# Shaping a minibinder against a gamma-glutamylcyclotransferase family protein

The target, from Anoxynatronum, is a gamma-glutamylcyclotransferase family protein, or possibly one domain of it: MDQSSMEVLVFVYGTLMQGRSNHHYLSNSQRLGEGIVQDYQLYHLGEYPGMVPSVGCQVKGEVYRINETTLAQLDELEDEGGEYRRVKMPVTMAAVTLEEVYSYVYQLPVDEEWAVPLRQQPWSS

The starting design is a helical minibinder of 63 residues: SMSERDRLMFEMLRALKRLAKTTRERRIADRLERLARSGDPEIRERVARAVRRLVERWEERQR

Here is the predicted structure of the unmutated complex.
């Protein structure tokens, strides 16, 4: 009966974006388009980025519709519970705000010198 | 002299580096060390908490 997996939305802002090194994890998922999250700041962490809550800041990225199998693969890739934590957040796309979108928030300390200003976003390696 | 807490934190950082299995994990440990060396007490406290959590996590999945 419940043959289709539950589908959820995910916002990605780093190596999972179209054209980036890990995008293949999303090759079977539907790309909905570009989006922006409010009240997060993006940081360079070397070969990948992270975002951390920060009032008044913004992060640009992409929104995908994914199934449970893909979500589990992303959790493993992002070391959910360790380096990153999966949380729900609002994401603004063109004409609408999607209220319940998963994304991966960086959990380790950062240096403010690593901040990526909005004009340099979306992140590029 | 350096505080006992700071000494313990750097010893834990050394342990974390020994637990790292991948290049990514080694880079995480290196980033945390650079932050700890900044000298800002608040940053050091956040690093100490992060290192403790990561040592526990990496030990549990170790093989």
């Amino acid at each position: 009966m419940d043959q289709s997996s539950m589908e959820v939305l995910v916002f990605v802002y780093g190596t999972l974006m179209q054209g980036r090194s890990n995008h293949h994890y999303l090759s079977n998922s539907q790309r909905l388009g570009e989006g922006i999250v409010q009240d997060y700041q993006l940081y360079h962490l070397g070969e990948y980025p992270g975002m951390v809550p920060s009032v008044g800041c913004q992060v640009k990225g992409e929104v995908y519709r994914i199934n449970e199998t893909t979500l589990a693969q992303l959790d493993e890739l992002e070391d959910e519970g360790g380096e990153y934590r999966r949380v729900k957040m609002p994401v603004t796309m063109a004409a609408v705000t999607l209220e319940e979108v998963y994304s991966y928030v960086y959990q380790l300390p950062v240096d403010e010198e690593w901040a990526v200003p909005l004009r340099q976003q979306p992140w590029s390696s | 002299s350096m505080s006992e807490r700071d000494r313990l934190m750097f010893e834990m950082l050394r342990a974390l580096k020994r637990l790292a299995k991948t290049t990514r994990e080694r880079r995480i440990a290196d980033r945390l060390e650079r932050l700890a060396r900044s000298g800002d007490p608040e940053i050091r406290e956040r690093v100490a908490r992060a290192v403790r959590r990561l040592v526990e996590r990496w030990e549990e999945r170790q093989r």

The target's site is built largely from loops. One region is acidic, with E47 and the stretch from E78 to E83 lying around Y48. Another is mostly nonpolar, formed by L108, P109, V110 and W114. The binder meets both with helices 2 and 3.

All structures here are models, and every statement about binding is a prediction drawn from them, not a measurement. Each step edits the binder and is compared with the baseline, the best design up to that point.

## Helix 3 and the P109 loop

Step 1 makes A15→R in helix 1 and I43→M in helix 3, replacing residues with no steady target contact. Predicted affinity is higher, and both edits enter the baseline. R15 stays clear of the target and M43 only grazes its P109 and V110, while the binder's R24 and R53 lose hydrogen bonds to the backbone of target L77 and G81, respectively. These contacts do not explain the gain.

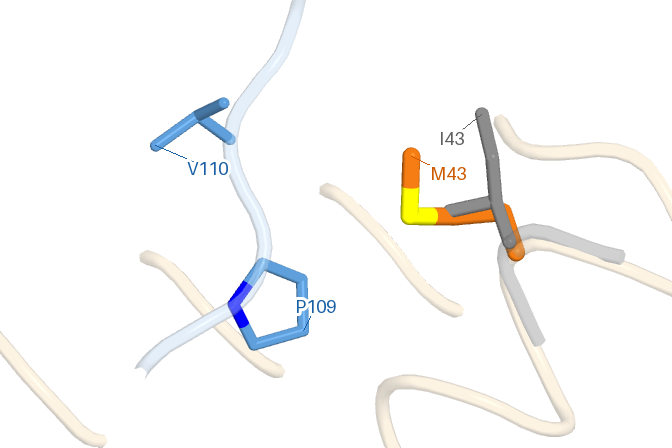
I43→M near target P109 and V110, with the old side chain gray, the new one orange and target residues blue. Each close-up shows one of several predicted models, with close polar atoms joined by dashes; the text goes by what most predictions agree on, which may be fewer bonds.

Step 2 pairs S1→N, at the free amino terminus, with R46→Q, where the arginine brushes target P109 and V110. Predicted affinity is essentially unchanged, so the baseline stays. N1 finds no partner and Q46 packs against P109, a contact that seems to add little.

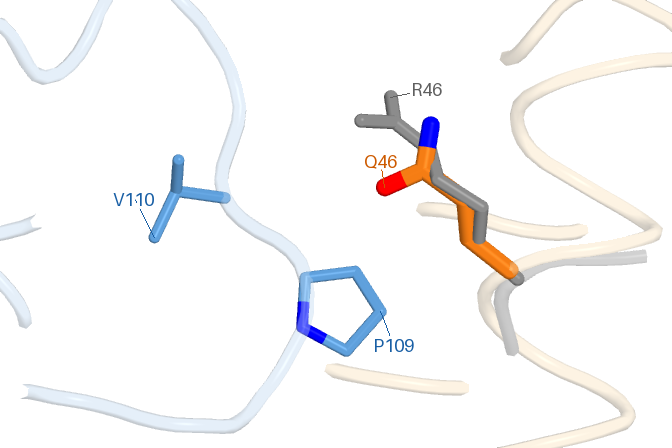
R46→Q beside target P109 and V110.

In step 3, R46→Q returns with E11→A and R14→E, at helix 1 positions that do not engage the target. There is neither a predicted gain nor a loss, and the edits are dropped. Q46 again rests on target P109, and the bonds to the L77 and G81 backbone reappear, which suggests that these bonds matter little.

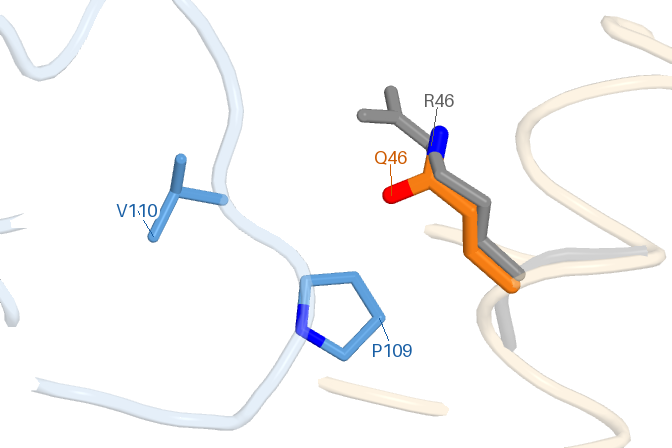
R46→Q with target P109 and V110.

## The W114 patch and the acidic loops

Step 4 combines L35→Q and R57→E. L35 lies against target P109, V110, D111 and W114, while R57 forms a salt bridge with D79, bonds to the E80 backbone and lies along G81 and G82. The result is a large predicted loss. Q35 packs only on P109 and bonds to its backbone, E57 hardly reaches the glycines, and the binder's R31 loses target Y48 and E83. A polar amide on a nonpolar patch and a carboxylate facing an acidic loop are both plausible causes.

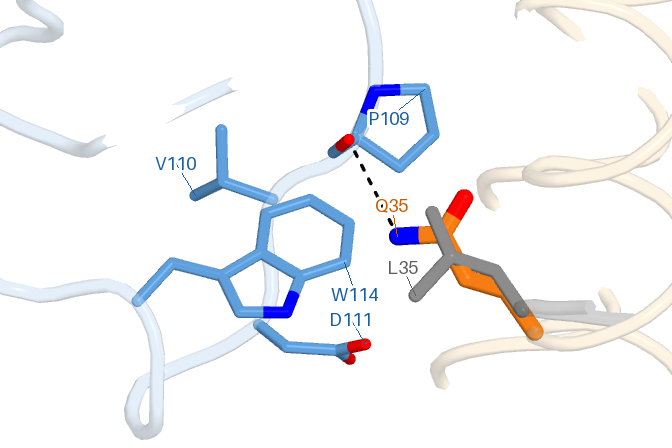
L35→Q among target P109, V110, D111 and W114.

Step 5 introduces R24→W, L35→F and V47→Y. R24 packs against and hydrogen-bonds to target Y48 and pairs with E83, L35 covers the nonpolar patch, and V47 touches P109. The edits are expected to reduce affinity sharply. No reliable bound arrangement emerges, so the new contacts are unknown. Lost charge pairing or crowding by the rings could be responsible.

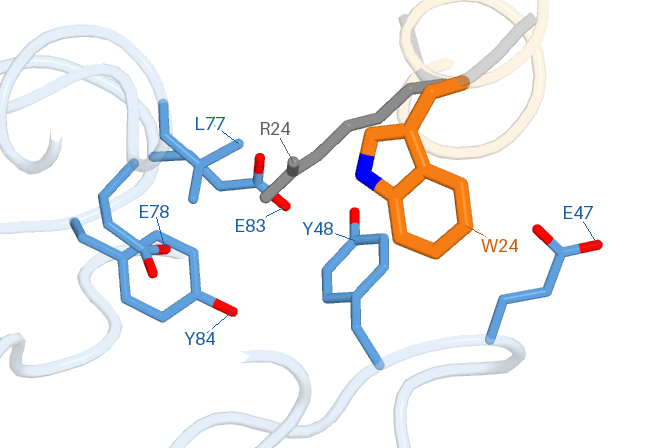
R24→W laid onto the earlier design's pose, near target Y48, E78 and E83.

Step 6 tries L32→Y, R53→I and R57→K. L32 rests on target P109, R53 bonds to the G82 backbone and touches Q107, and R57 holds the D79 loop. Predicted affinity is much lower. Y32 adds hydrogen bonds to target Y106 and the P109 backbone, and K57 keeps the links to D79 and E80. However, I53 cannot bond to G82, and the binder's L35 slips off P109 and V110. The additions apparently fail to offset these losses.

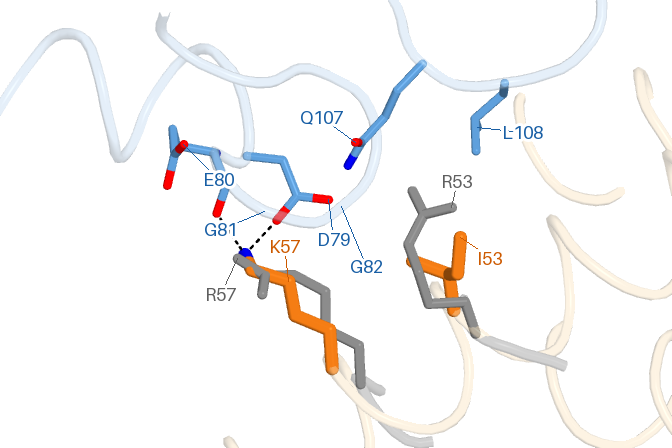
R57→K and R53→I along target D79 to G82, with Q107 and L108.

Step 7 makes R24→N and R57→L, replacing the arginines paired with target E83 and D79. This is predicted to destabilize the complex greatly. N24 still hydrogen-bonds to Y48 and E83, but L57 only skims G81 and G82. Both salt bridges are gone, and neutral hydrogen bonds are probably a poor substitute on so acidic a surface.

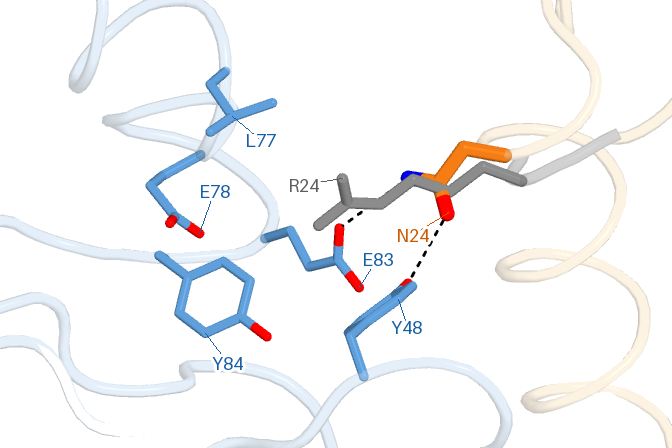
R24→N near target Y48, E78 and E83.

Step 8 brings R24→L, R31→M and W58→Y. R24 engages target Y48 and E83, and W58 has no steady partner. R31 bonds to Y48, Y106 and the L45 backbone, pairs with E83 and leans on W114. A large predicted loss follows, and the model cannot place the binder with confidence. Leucine and methionine offer neither charge nor side-chain hydrogen bond donors, so a likely reason is that E83 is left without its partners.

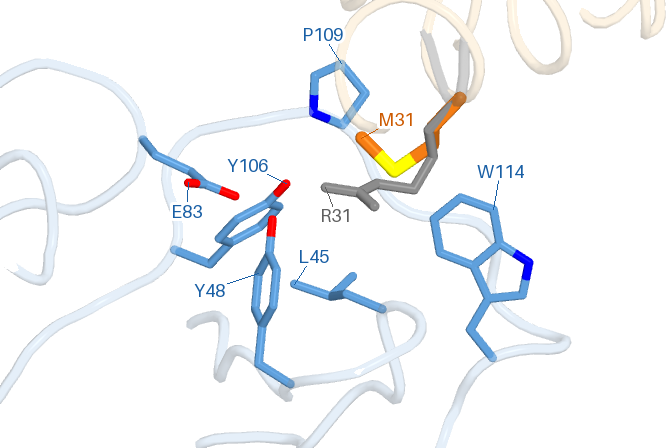
R31→M laid onto the earlier design's pose, among target L45, Y48, E83, Y106 and W114.

## Helix 2 and the packing around L108 and P109

Step 9 makes two conservative edits, I28→L and R46→K. I28 packs on target E83, and R46 lightly touches P109 and V110. Predicted affinity holds level, and neither edit is kept. L28 retains E83 and also reaches L108, while K46 settles on P109. Similar size and chemistry probably make these substitutions easy to accommodate.

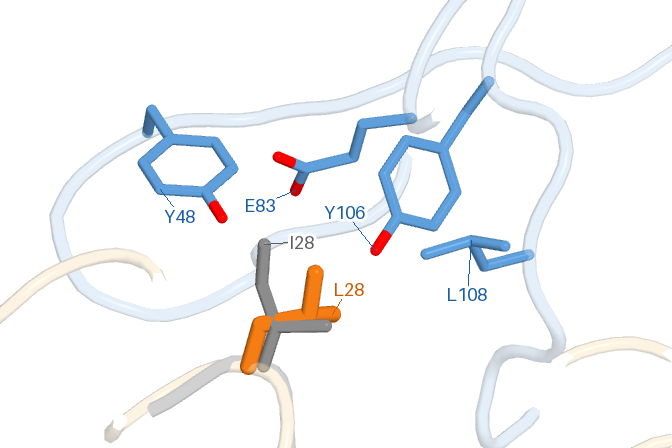
I28→L among target Y48, E83, Y106 and L108.

Step 10 combines L32→I and L35→A, at leucines that cover target P109, with R53→F, at the arginine bonded to the G82 backbone. Together they are expected to reduce affinity greatly. I32 and A35 scarcely meet P109, F53 lies on G82 without a hydrogen bond, and the binder's R31 loses its packing on W114. An uncovered nonpolar patch is a likely cause, though the lost bond may contribute.

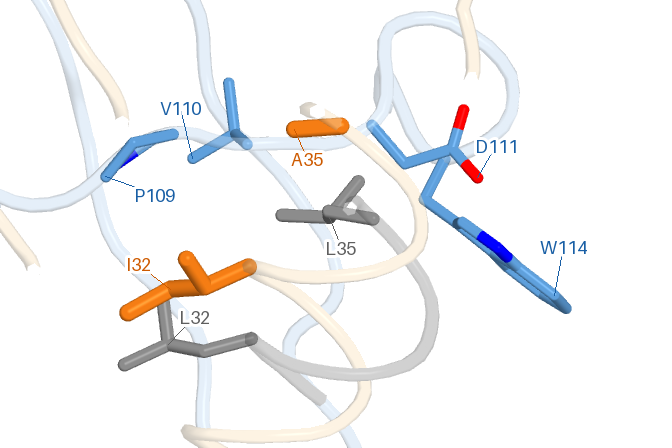
L35→A and L32→I facing target P109, V110, D111 and W114.

Step 11 changes residues with no steady target contact, through L13→I, R26→Y and E33→L. The complex is predicted to be about as stable as before, and the baseline stands. The new side chains also stay off the target, which probably explains the indifference.

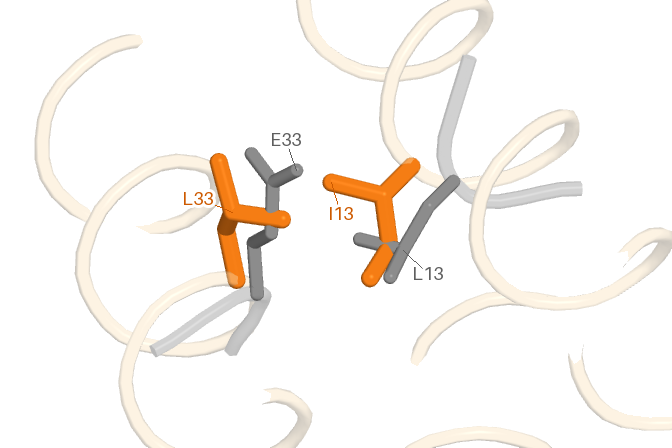
L13→I and E33→L, with no target residue close enough to be drawn.

Step 12 tests R31→K, R46→L and V47→I. R31 links target L45, Y48, E83, Y106 and W114, while R46 and V47 sit by P109. Predicted affinity is far lower. L46 and I47 both pack on P109. K31 keeps the L45 backbone and W114 but loses Y48, Y106 and the E83 salt bridge. Charge alone seems insufficient here, since lysine's single amino group cannot span as many partners as arginine's broad guanidinium.

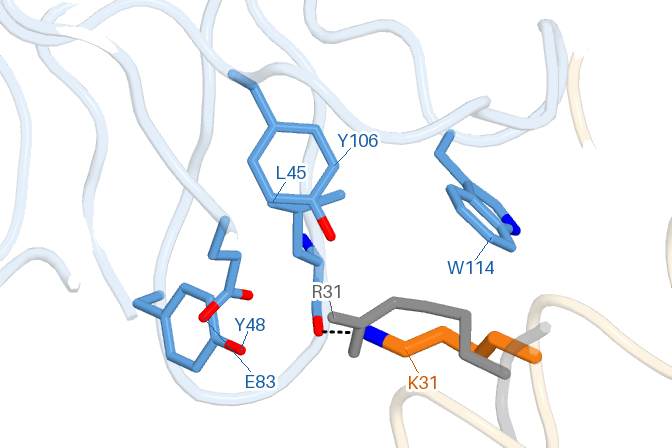
R31→K among target L45, Y48, E83, Y106 and W114.

Step 13 joins I28→L with A50→L and L54→F, at residues touching target E83, P109 and L108, respectively. The set is predicted to destabilize the complex severely. All the new side chains pack on L108, but L28 leaves E83, and the binder's L32 and L35 lose P109 and V110, respectively. Because I28→L is tolerated in step 9, the added bulk at 50 and 54 is the likelier cause, perhaps by wedging the helices out of position.

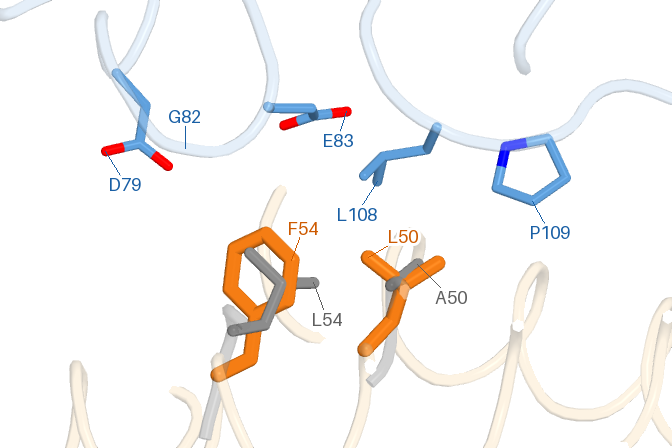
L54→F and A50→L near target G82, L108 and P109.

Step 14 applies V47→M, L54→R and R57→L, where the old residues contact target P109, L108 and the D79 loop, in that order. The predicted loss is large. The docking is too uncertain to read contacts from, but putting a charge against L108 and a hydrocarbon against D79 would mismatch both surfaces.

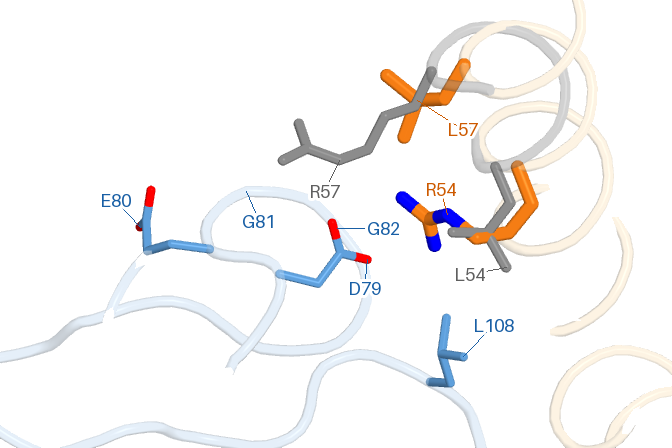
R57→L and L54→R laid beside target D79 to G82 and L108.

## The contacts around E47, Y48 and W114

Step 15 makes R27→T, L32→M and W58→R. R27 forms a salt bridge with target E47, L32 packs on P109, and W58 has no lasting contact. Predicted affinity is about the same, so the edits are set aside. T27 gives up E47, M32 reaches both L108 and P109, and R58 just brushes D79. The E47 bridge appears dispensable, although the other edits may compensate for it.

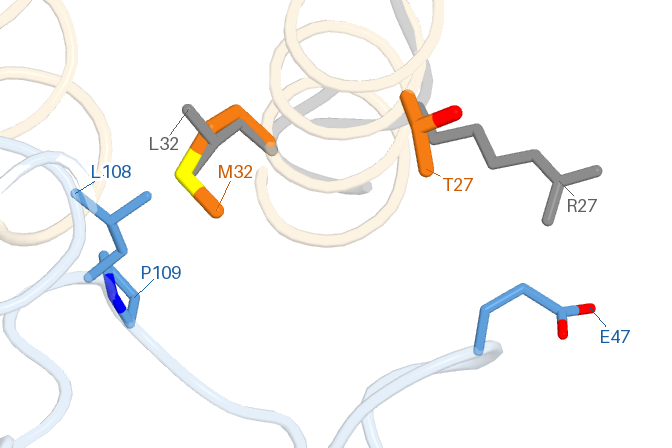
L32→M and R27→T with target E47, L108 and P109.

Step 16 combines R27→H, at the partner of target E47, with M43→W and R46→A, at residues that graze P109 and V110. These edits are expected to reduce affinity substantially. H27 loses E47, W43 packs on P109, A46 hardly touches it, and the binder's R24 loses its bond to Y48. Step 15 absorbs the same E47 and Y48 losses, so suspicion falls on the bulky tryptophan or the shortened residue 46, but the contacts do not settle it.

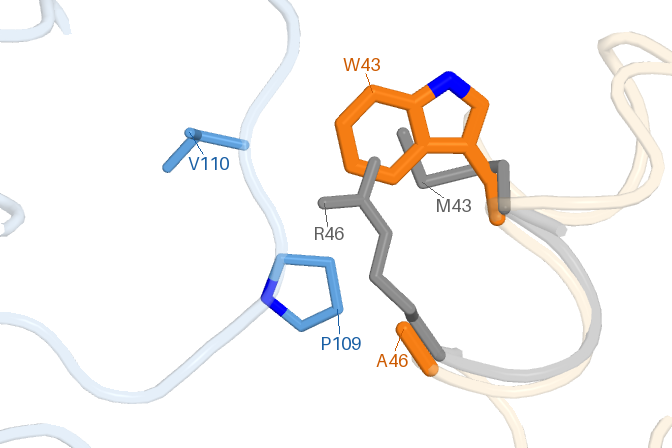
M43→W and R46→A by target P109 and V110.

Step 17 shrinks the residues packed on target E83 and L108, with I28→G and L54→V. Predicted affinity is much lower. Both replacements make only glancing contact, the binder's R24 swings from target E83 to E78, and its E25 comes near the like-charged D79. Lost packing probably lets the binder shift, and glycine may also weaken helix 2.

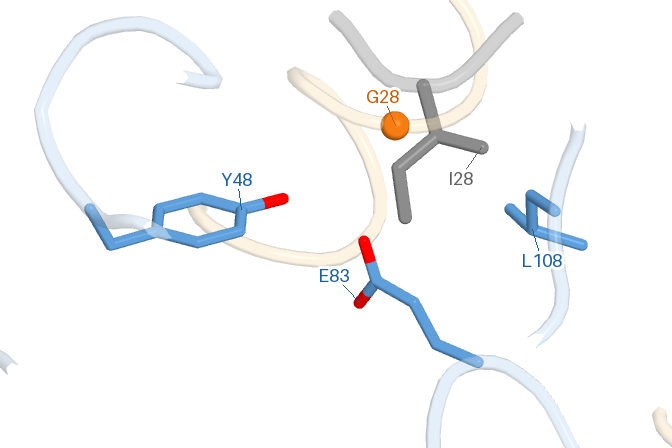
I28→G near target Y48, E83 and L108.

Step 18 pairs R24→M with R27→A, replacing the arginines that meet target E83 and E47. The outcome is a large predicted loss. M24 still packs on Y48 but makes no polar contact, and A27 has no steady partner. Since step 15 tolerates losing the E47 bridge, the missing charge at 24 is the likelier explanation.

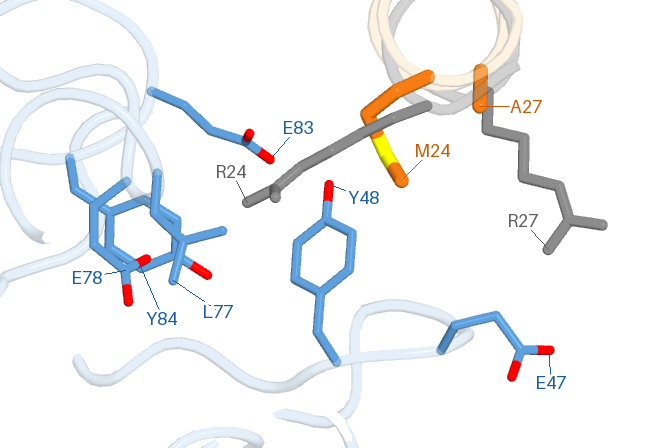
R24→M and R27→A near target E47, Y48 and E83.

Step 19 makes L13→I, R34→Y and R61→Q, none at a residue in steady contact with the target. The edits are expected to enhance affinity, and all join the baseline. Y34 packs on target W114, Q61 lightly touches D79, and I13 stays away. The binder's R24 trades its Y48 hydrogen bond for one to the L77 backbone. Aromatic packing on W114 is the most plausible source of the gain, though no variant isolates it.

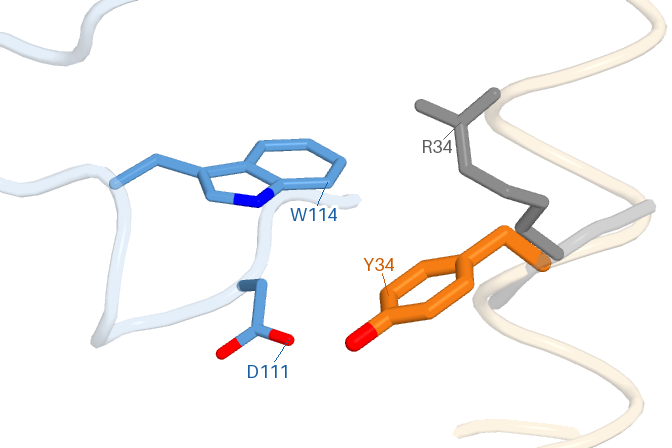
R34→Y beside target D111 and W114.

## The assembled interface

The best design overall carries A15→R and I43→M from step 1, plus L13→I, R34→Y and R61→Q from step 19. Its interface is confidently modelled, and its predicted affinity is far higher than that of the starting design.

Its sequence is: SMSERDRLMFEMIRRLKRLAKTTRERRIADRLEYLARSGDPEMRERVARAVRRLVERWEEQQR

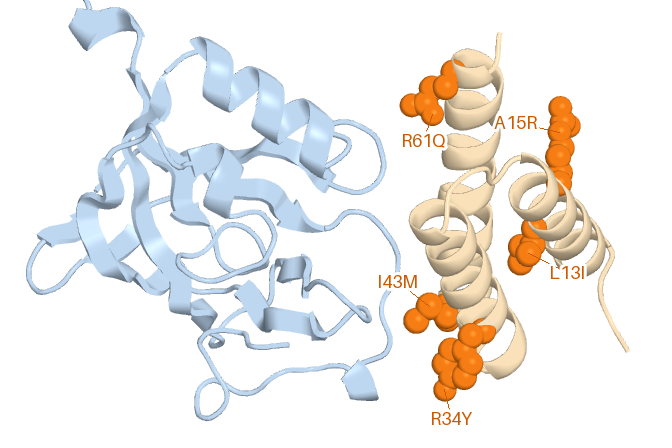
The whole final complex, with the target pale blue, the binder pale orange and side chains that differ from the start as orange spheres.

The predictions favor a binder that brings arginines to the target's acidic loops and closely fitted nonpolar side chains to the neighboring patch. Binder R24 and R31 pair with target E83, and R31 also ties together L45, Y48, Y106 and W114. Binder R53 and R57 bond to the backbone of the target's glycine-containing loop, with R57 also pairing with D79. Every variant replacing one of these arginines shows a large predicted loss, though always alongside other edits.

For packing, the models favor binder leucines at 35 and 54, isoleucine or leucine at 28, leucine or methionine at 32, and small residues such as V47 and A50 against target P109. A tyrosine at binder position 34, meeting target W114, appears helpful. Position 46 accepts glutamine or lysine, and the salt bridge from 27 seems optional.

The predictions argue against neutralizing or reversing the charges that face target D79 and E83, substituting lysine for binder R31, hollowing out the nonpolar contacts, and crowding target L108 and P109 with bulky groups.